Biochemist: This site mixes a run of charged arginines with aromatic rings and a few acidic groups. How does an antibody bury the rings while compensating polar groups for the water they lose?

The target is an ArnR1-like winged helix-turn-helix domain-containing protein from unclassified Candidatus Bathyarchaeota: MRPRRRSRLEILYLILKSCEKGASKTQITYDARINFRISMQYLNLLEERNLVQTQQVGDRSIYKLTEKGSLLLHHLEEAVKLLQADGIPLPGGASTEG

The starting antibody Fv is: VH: EVQLVQSGAEVKKPGESLKISCKGSGYTFTKYWIGWVRQMPGKGLEWMGIIFPDDGVTRYSPSFQGQVTISADKSITTAYLQWSSLKASDTAMYYCARAEDEGDPSTLGLWGQGTLVTVSS VL: DIVMTQTPLSSPVTLGQPASISCRSSQSSLLIDFYGYLSWLQQRPGQPPRLLIYEGSNRASGVPDRFSGSGAGTDFTLKISRVEAEDVGVYYCMQTLKGPFTFGGGTKVEIK

In silico complex, binder last:
């Protein structure tokens, strides 16, 4: 049996993408296919790095991209496009047995 | 006991509205995603959408967006699936399913018994 | 949307013999191990679906060890090492890597 692996990079990309139009933690958790603990970890990091910012709407925090966050998302989208060009095989599951 | 109990079978005519229910018990209702799954007669499973009852956030399959409404009433620990105007093609078994882990929508581990909806003239 | 293609559509099996069900995804992920977002469900005749395997290979509570999941890339397999009469039903793979979540078309296991 091998441990489940989640790419930190794809989680980051999905969180930033979810925040493009503003999103609550619950929406981000769903959009990035993670749980609340992991989404809070990433959101705290992103906010600390000034990549997202929060706005209170009622009793919920809405996360939005900063200008720096939007630039990061743009670069990640370009990187993904280059890696997914026609005929480029994507990696399978982890090969290491734990 | 942890369970999802769905409302009883329905026989309807095209154009009628319908709201079916899924009551969760034995666990903290607001902490778990609830999904809805359609199974047409003799066919496979289709994911319709999902709701987080604590705050009412929903996500729909594009095939069902605008066709149904998913909602929840956390005061009575109940999720709902509703149609404003049924079609004969809505004849199917409808299941609710709860996510296995708190706050994580990725695995549907607990299933209701199903609600058969029959729509015919 | 990610399309999950199951084969075979029907798997008649002699009691006590193995069965193998395949599921293939129309998409892969460069950055995420797809296997960790794959579930297998069992639907016995007249019953709701039941979770068998989650996160690719983990058996749900109460699932006997004759059921095992494996896979790599976009190809995933559910194996039943020795089919019993109670294993009759339809088996579905389900992906939760990307919304909308999608199921395979199902594989009917039956005793011949």
């Amino acid at each position: 049996m091998r441990p489940r692996r989640r790419s930190r990079l794809e989680i980051l990309y999905l969180i930033l993408k979810s925040c493009e139009k503003g999103a609550s933690k619950t929406q981000i958790t769903y959009d990035a296919r993670i749980n609340f603990r992991i989404s809070m970890q990433y959101l705290n990091l992103l906010e600390e790095r000034n990549l997202v910012q929060t706005q209170q709407v009622g009793d919920r925090s809405i996360y939005k991209l900063t200008e720096k966050g939007s630039l990061l998302l743009h670069h990640l989208e370009e990187a993904v496009k280059l890696l997914q060009a026609d005929g480029i095989p994507l990696p399978g599951g982890a090969s290491t047995e734990g | 006991e942890v369970q999802l109990v769905q409302s009883g079978a329905e026989v309807k005519k095209p154009g009628e509205s319908l709201k079916i229910s899924c009551k969760g018990s034995g666990y903290t209702f607001t902490k778990y995603w609830i999904g809805w799954v359609r199974q047409m007669p003799g066919k496979g499973l289709e994911w319709m959408g999902i709701i987080f009852p604590d705050d009412g956030v929903t996500r729909y399959s594009p095939s069902f967006q605008g066709q149904v409404t998913i909602s929840a009433d956390k005061s009575i620990t109940t999720a709902y699936l509703q149609w404003s105007s049924l079609k004969a093609s809505d004849t199917a078994m409808y299941y609710c399913a709860r996510a296995e882990d708190e706050g994580d929508p990725s695995t549907l581990g607990l299933w209701g018994q199903g609600t058969l909806v029959t729509v015919s003239s | 949307d990610i399309v999950m293609t199951q084969t075979p559509l029907s798997s008649p099996v002699t009691l006590g013999q193995p069965a193998s069900i395949s599921c293939r995804s129309s998409q892969s992920s460069l950055l995420i191990d797809f296997y960790g977002y794959l579930s297998w469900l069992q639907q016995r005749p007249g019953q709701p679906p039941r979770l068998l395997i989650y996160e690719g290979s983990n058996r749900a509570s109460g699932v006997p060890d004759r059921f095992s999941g494996s896979g790599a890339g976009t190809d995933f397999t559910l194996k039943i090492s020795r089919v019993e009469a109670e294993d009759v039903g339809v088996y579905y793979c389900m992906q939760t890597l990307k919304g909308p979540f999608t199921f395979g078309g199902g594989t009917k296991v039956e005793i011949k």

Structural biologist: All the structures and outcomes here are computed, not measured. Binder residues carry VH or VL, and numbering runs sequentially along each chain.

Initially, VH Trp33, Trp47, Ile50 and Pro105 gather around target Tyr30, and VH Arg59 pairs with target Asp31. VL Tyr37 and Glu55 reach the target's N-terminal arginines.

Biochemist: What does VL Ser29Ala do in CDR-L1?

Structural biologist: Predicted affinity is about the same, so the starting design remains our baseline. The serine only grazes target Glu10, and alanine has no lasting contact. Despite some rearranged contacts elsewhere, the hydroxyl seems dispensable.

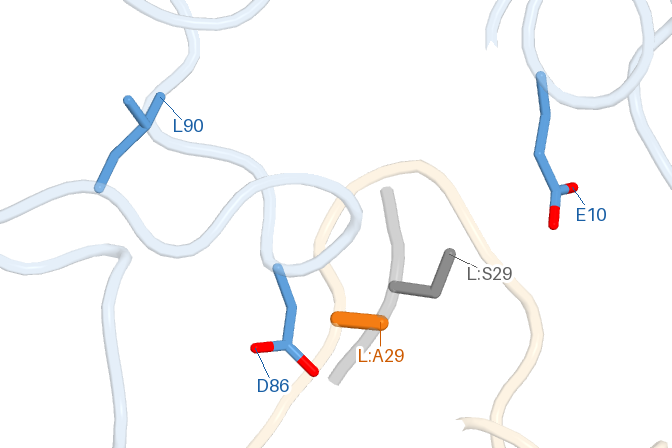
VL Ser29Ala, with the old side chain gray, the new one orange, and target Glu10, Asp86 and Leu90 blue. Each close-up shows one of several predicted models, with close polar atoms joined by dashes; the text follows the consensus of the predictions, so the two can differ.

Biochemist: And VH Trp33Leu, in CDR-H1?

Structural biologist: Predicted affinity is lower, and tryptophan stays. Its broad ring lies against target Thr26 and Tyr30, a surface leucine probably cannot cover. The leucine design has no reliable placement, so its contacts cannot be read.

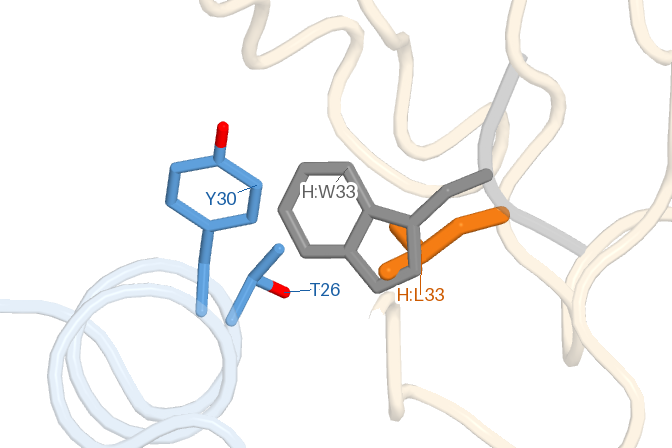
VH Trp33Leu with target Thr26 and Tyr30.

Biochemist: How about VL Ser57Lys + VL Leu97Ile?

Structural biologist: The pair leaves predicted affinity essentially unchanged and is dropped. VL position 57, in CDR-L2, has no stable target contact either way. In CDR-L3, both leucine and isoleucine hydrogen-bond to target Arg33 through their backbone, a bond that survives a shift in pose.

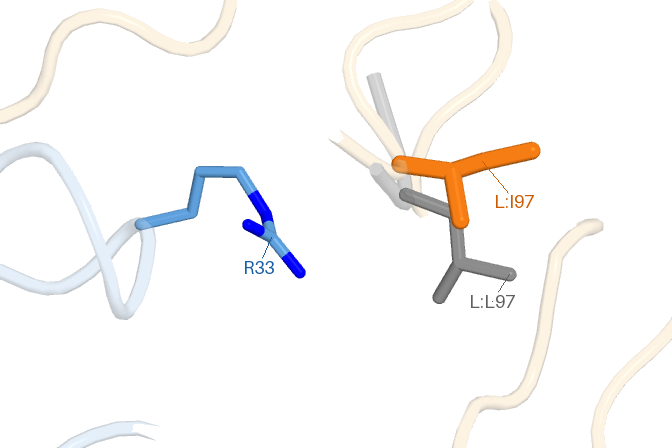
VL Leu97Ile beside target Arg33.

Biochemist: What comes of VH Val57Thr + VL Tyr35Gln?

Structural biologist: Predicted affinity is similar, so the baseline stands. In CDR-H2, valine touches target Thr26 and Gln27, while threonine keeps only Thr26. In CDR-L1, glutamine gives up the tyrosine's contact with target Arg2. The pose moves, and the lost contacts appear expendable.

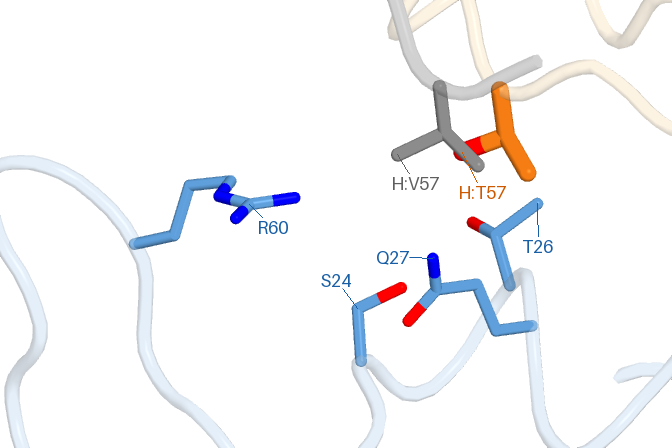
VH Val57Thr among target Ser24, Thr26, Gln27 and Arg60.

Biochemist: What about VH Gly103Ser, in CDR-H3?

Structural biologist: Predicted affinity is much higher, making this the baseline. Glycine merely skims target Thr29 and Ile34 through Phe36. Serine rests against Phe36 and hydrogen-bonds to its backbone. A small hydroxyl satisfying a main-chain group plausibly anchors the loop, outweighing the VL packing lost at target Leu83 and Arg33.

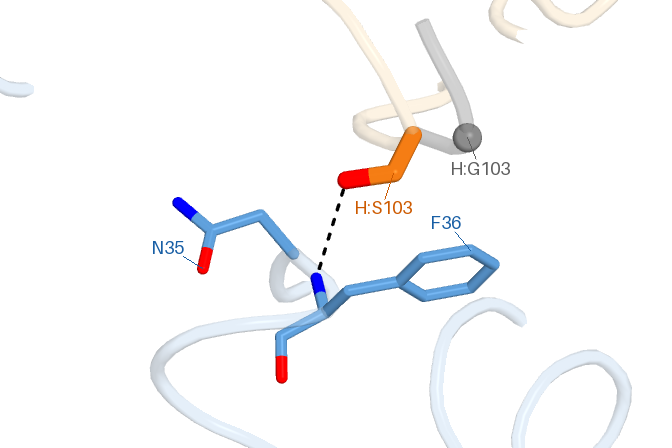
VH Gly103Ser with target Asn35 and Phe36.

Biochemist: How does VL Leu97Asp fare?

Structural biologist: It gives higher predicted affinity and is kept. Leucine offers a backbone hydrogen bond to target Arg33. With aspartate the pose shifts, the backbone bonds to target Arg6, and the carboxylate forms a salt bridge with that same arginine. A polar side chain seems better suited to this basic loop.

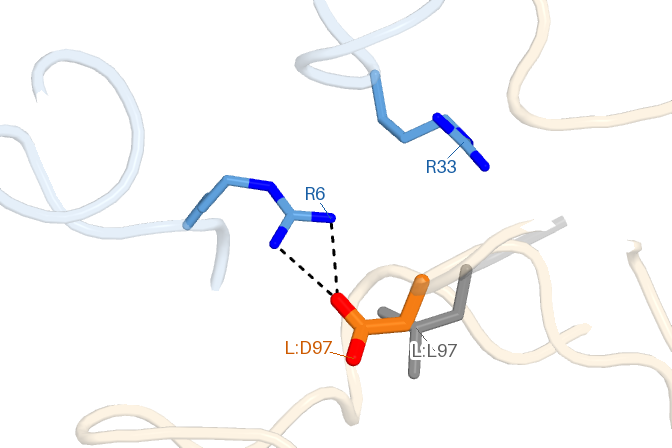
VL Leu97Asp with target Arg6 and Arg33.

Biochemist: And VL Ile32Tyr, back in CDR-L1?

Structural biologist: There is little change in predicted affinity, so isoleucine stays. It sits against target Ser7 and Glu10, whereas tyrosine finds no consistent partner. That packing probably contributes little.

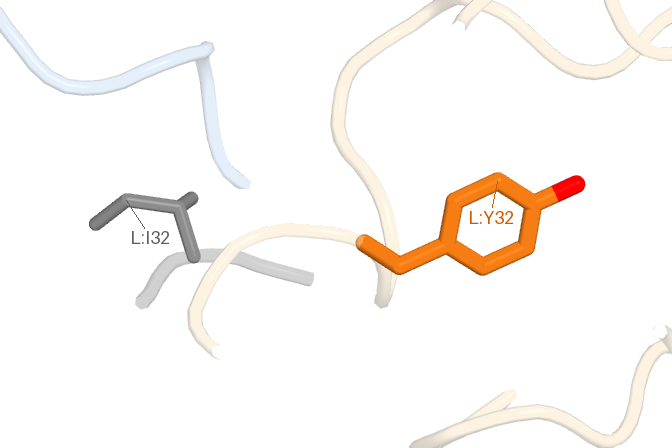
VL Ile32Tyr, with the old binder laid onto the new pose and no target residue close enough to draw.

Biochemist: What happens with VL Asp97Asn?

Structural biologist: Predicted affinity holds about level, and the baseline retains aspartate. Asparagine loses the salt bridge but hydrogen-bonds to target Arg6, while its backbone bonds to target Arg6 and Arg33. This suggests that polar pairing matters here more than formal charge.

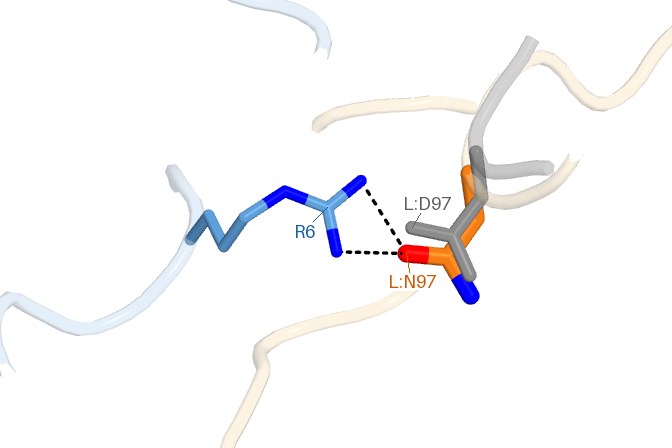
VL Asp97Asn beside target Arg6.

Biochemist: What does VH Glu102Pro do in CDR-H3?

Structural biologist: It makes no real difference to predicted affinity and is set aside. Either residue just brushes target Asn35, so there is apparently little interaction to lose.

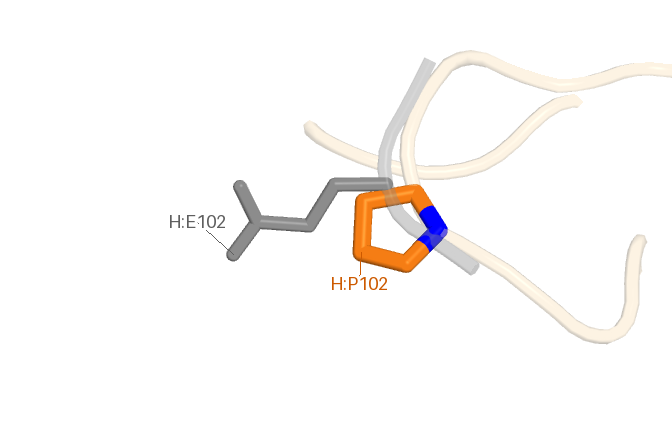
VH Glu102Pro, with no target residue near enough to show.

Biochemist: And VH Ile50Gly, in CDR-H2?

Structural biologist: That design has lower predicted affinity, so isoleucine remains. Glycine loses the contact with target Tyr30, and framework VH Trp47 comes off that ring too. The isoleucine likely helps hold together a hydrophobic wall around the tyrosine.

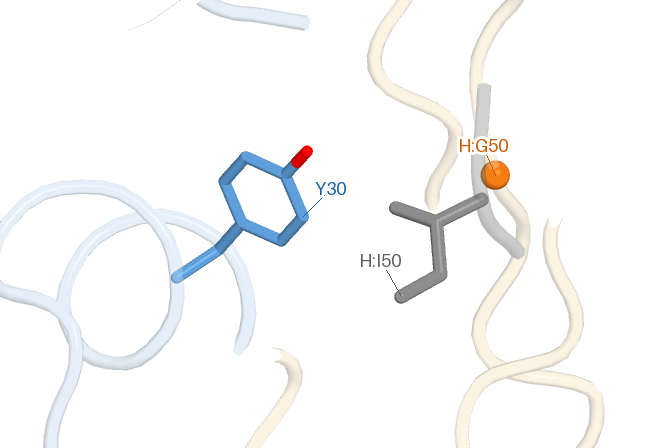
VH Ile50Gly beside target Tyr30.

Biochemist: How does VH Asp104Met + VL Phe101Met turn out?

Structural biologist: Predicted affinity is far lower, and neither is kept. In CDR-H3, the aspartate's salt bridge to target Arg5 gives way to glancing contacts with target Arg33 and Ile34. In CDR-L3, phenylalanine lies against target Tyr30 and Arg33, which methionine hardly reaches. The pose shifts, and VH Ser103 loses its bond to target Phe36. This design alone cannot divide the blame.

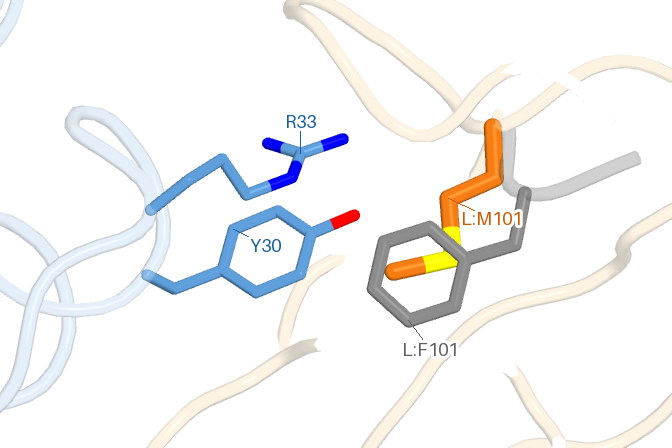
VL Phe101Met with target Tyr30 and Arg33.

Biochemist: What about VL Phe101Glu?

Structural biologist: Higher predicted affinity makes this the new baseline. Where phenylalanine offers only packing, glutamate, in an adjusted pose, hydrogen-bonds to target Tyr30 and forms a salt bridge with target Arg33. A carboxylate can complement both a phenolic hydroxyl and a guanidinium, which probably explains the gain.

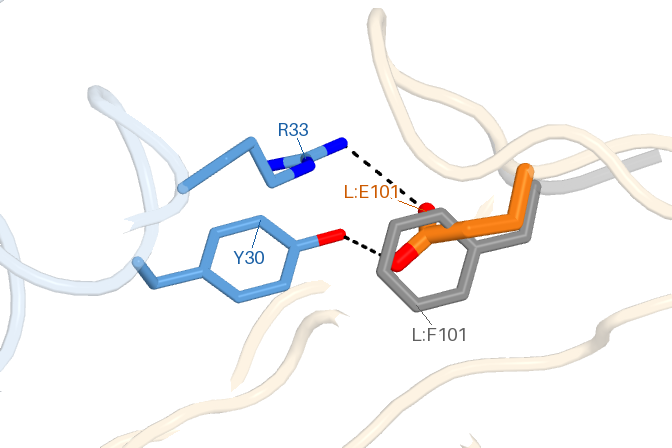
VL Phe101Glu with target Tyr30 and Arg33.

Biochemist: And VH Asp104Met by itself?

Structural biologist: Predicted affinity is much lower, so aspartate stays. In this baseline it pairs with target Arg4. Methionine instead settles against target Ile34 and Asn35, and the bond from VH Ser103 to target Phe36 disappears again. The aspartate may both balance charge and position its neighbour. Its removal could account for the double methionine result, leaving the effect of VL Met101 unresolved.

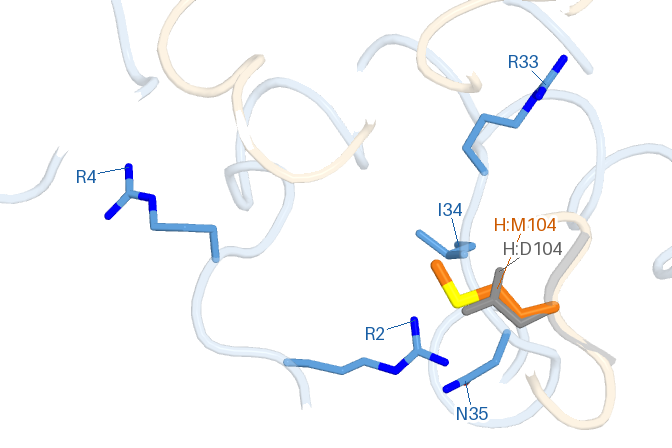
VH Asp104Met among target Arg2, Arg4, Arg33, Ile34 and Asn35.

Biochemist: What follows from VL Leu30Ile + VL Asp33Asn, both in CDR-L1?

Structural biologist: Together they give higher predicted affinity, and both join the baseline. Leucine touches target Glu10, Tyr13 and Val80, with backbone bonds to target Glu10 and Gln84; isoleucine keeps only Val80. Aspartate grazes target Gly92 and Ala94, whereas asparagine hydrogen-bonds to the backbone of target Arg4. An amide can donate a hydrogen bond where a carboxylate cannot, though this pair alone does not show which substitution helps.

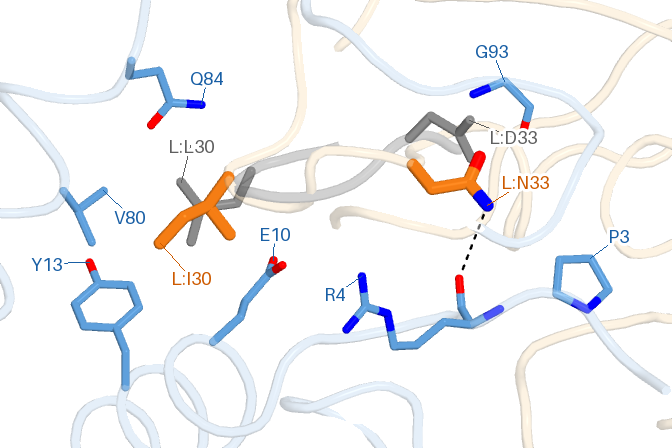
VL Leu30Ile + VL Asp33Asn, with target residues including Arg4, Glu10, Tyr13, Val80 and Gln84.

Biochemist: What does the reversal VL Ile30Leu do?

Structural biologist: Predicted affinity scarcely moves, and isoleucine is retained. Leucine trades the contact with target Val80 for a light touch on target Leu90 and Pro91. Since either residue serves alongside VL Asn33, the asparagine probably supplies the preceding gain.

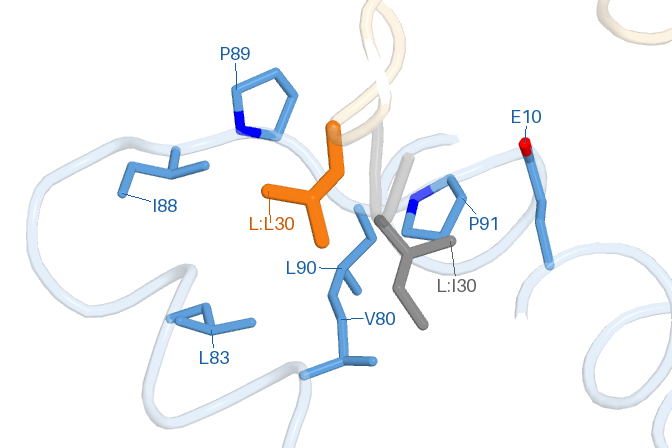
VL Ile30Leu, with target residues including Val80, Leu90 and Pro91.

Biochemist: Which design is best overall?

Structural biologist: The one carrying VH Gly103Ser + VL Leu30Ile + VL Asp33Asn + VL Leu97Asp + VL Phe101Glu. Its predicted affinity is much higher than the starting design's, and its interface is modelled with confidence.

Its sequence is: VH: EVQLVQSGAEVKKPGESLKISCKGSGYTFTKYWIGWVRQMPGKGLEWMGIIFPDDGVTRYSPSFQGQVTISADKSITTAYLQWSSLKASDTAMYYCARAEDESDPSTLGLWGQGTLVTVSS VL: DIVMTQTPLSSPVTLGQPASISCRSSQSSILINFYGYLSWLQQRPGQPPRLLIYEGSNRASGVPDRFSGSGAGTDFTLKISRVEAEDVGVYYCMQTDKGPETFGGGTKVEIK

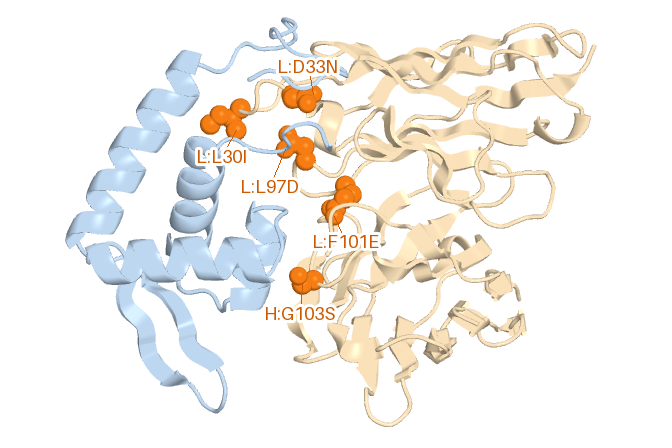
The whole final complex, with the target pale blue, the binder pale orange, and side chains that differ from the start as orange spheres.

Biochemist: So what does this target want from a binder?

Structural biologist: The predictions favor hydrophobic bulk around target Tyr30, supplied by VH Trp33 and Ile50, together with well-placed polar partners. They favor acids at VH 104, facing target Arg4 or Arg5, and at VL 101, facing target Tyr30 and Arg33. At VL 97, either aspartate or asparagine suits target Arg6. Small neutral polar groups suit the target's backbone: VH Ser103 at Phe36 and, probably, VL Asn33 at Arg4.

VL 29, 30, 32, 35 and 57 and VH 57 and 102 tolerate the substitutions tried. What the predictions advise against is shrinking the VH side chains around target Tyr30, or exchanging the acid at VH 104 for a hydrophobic group.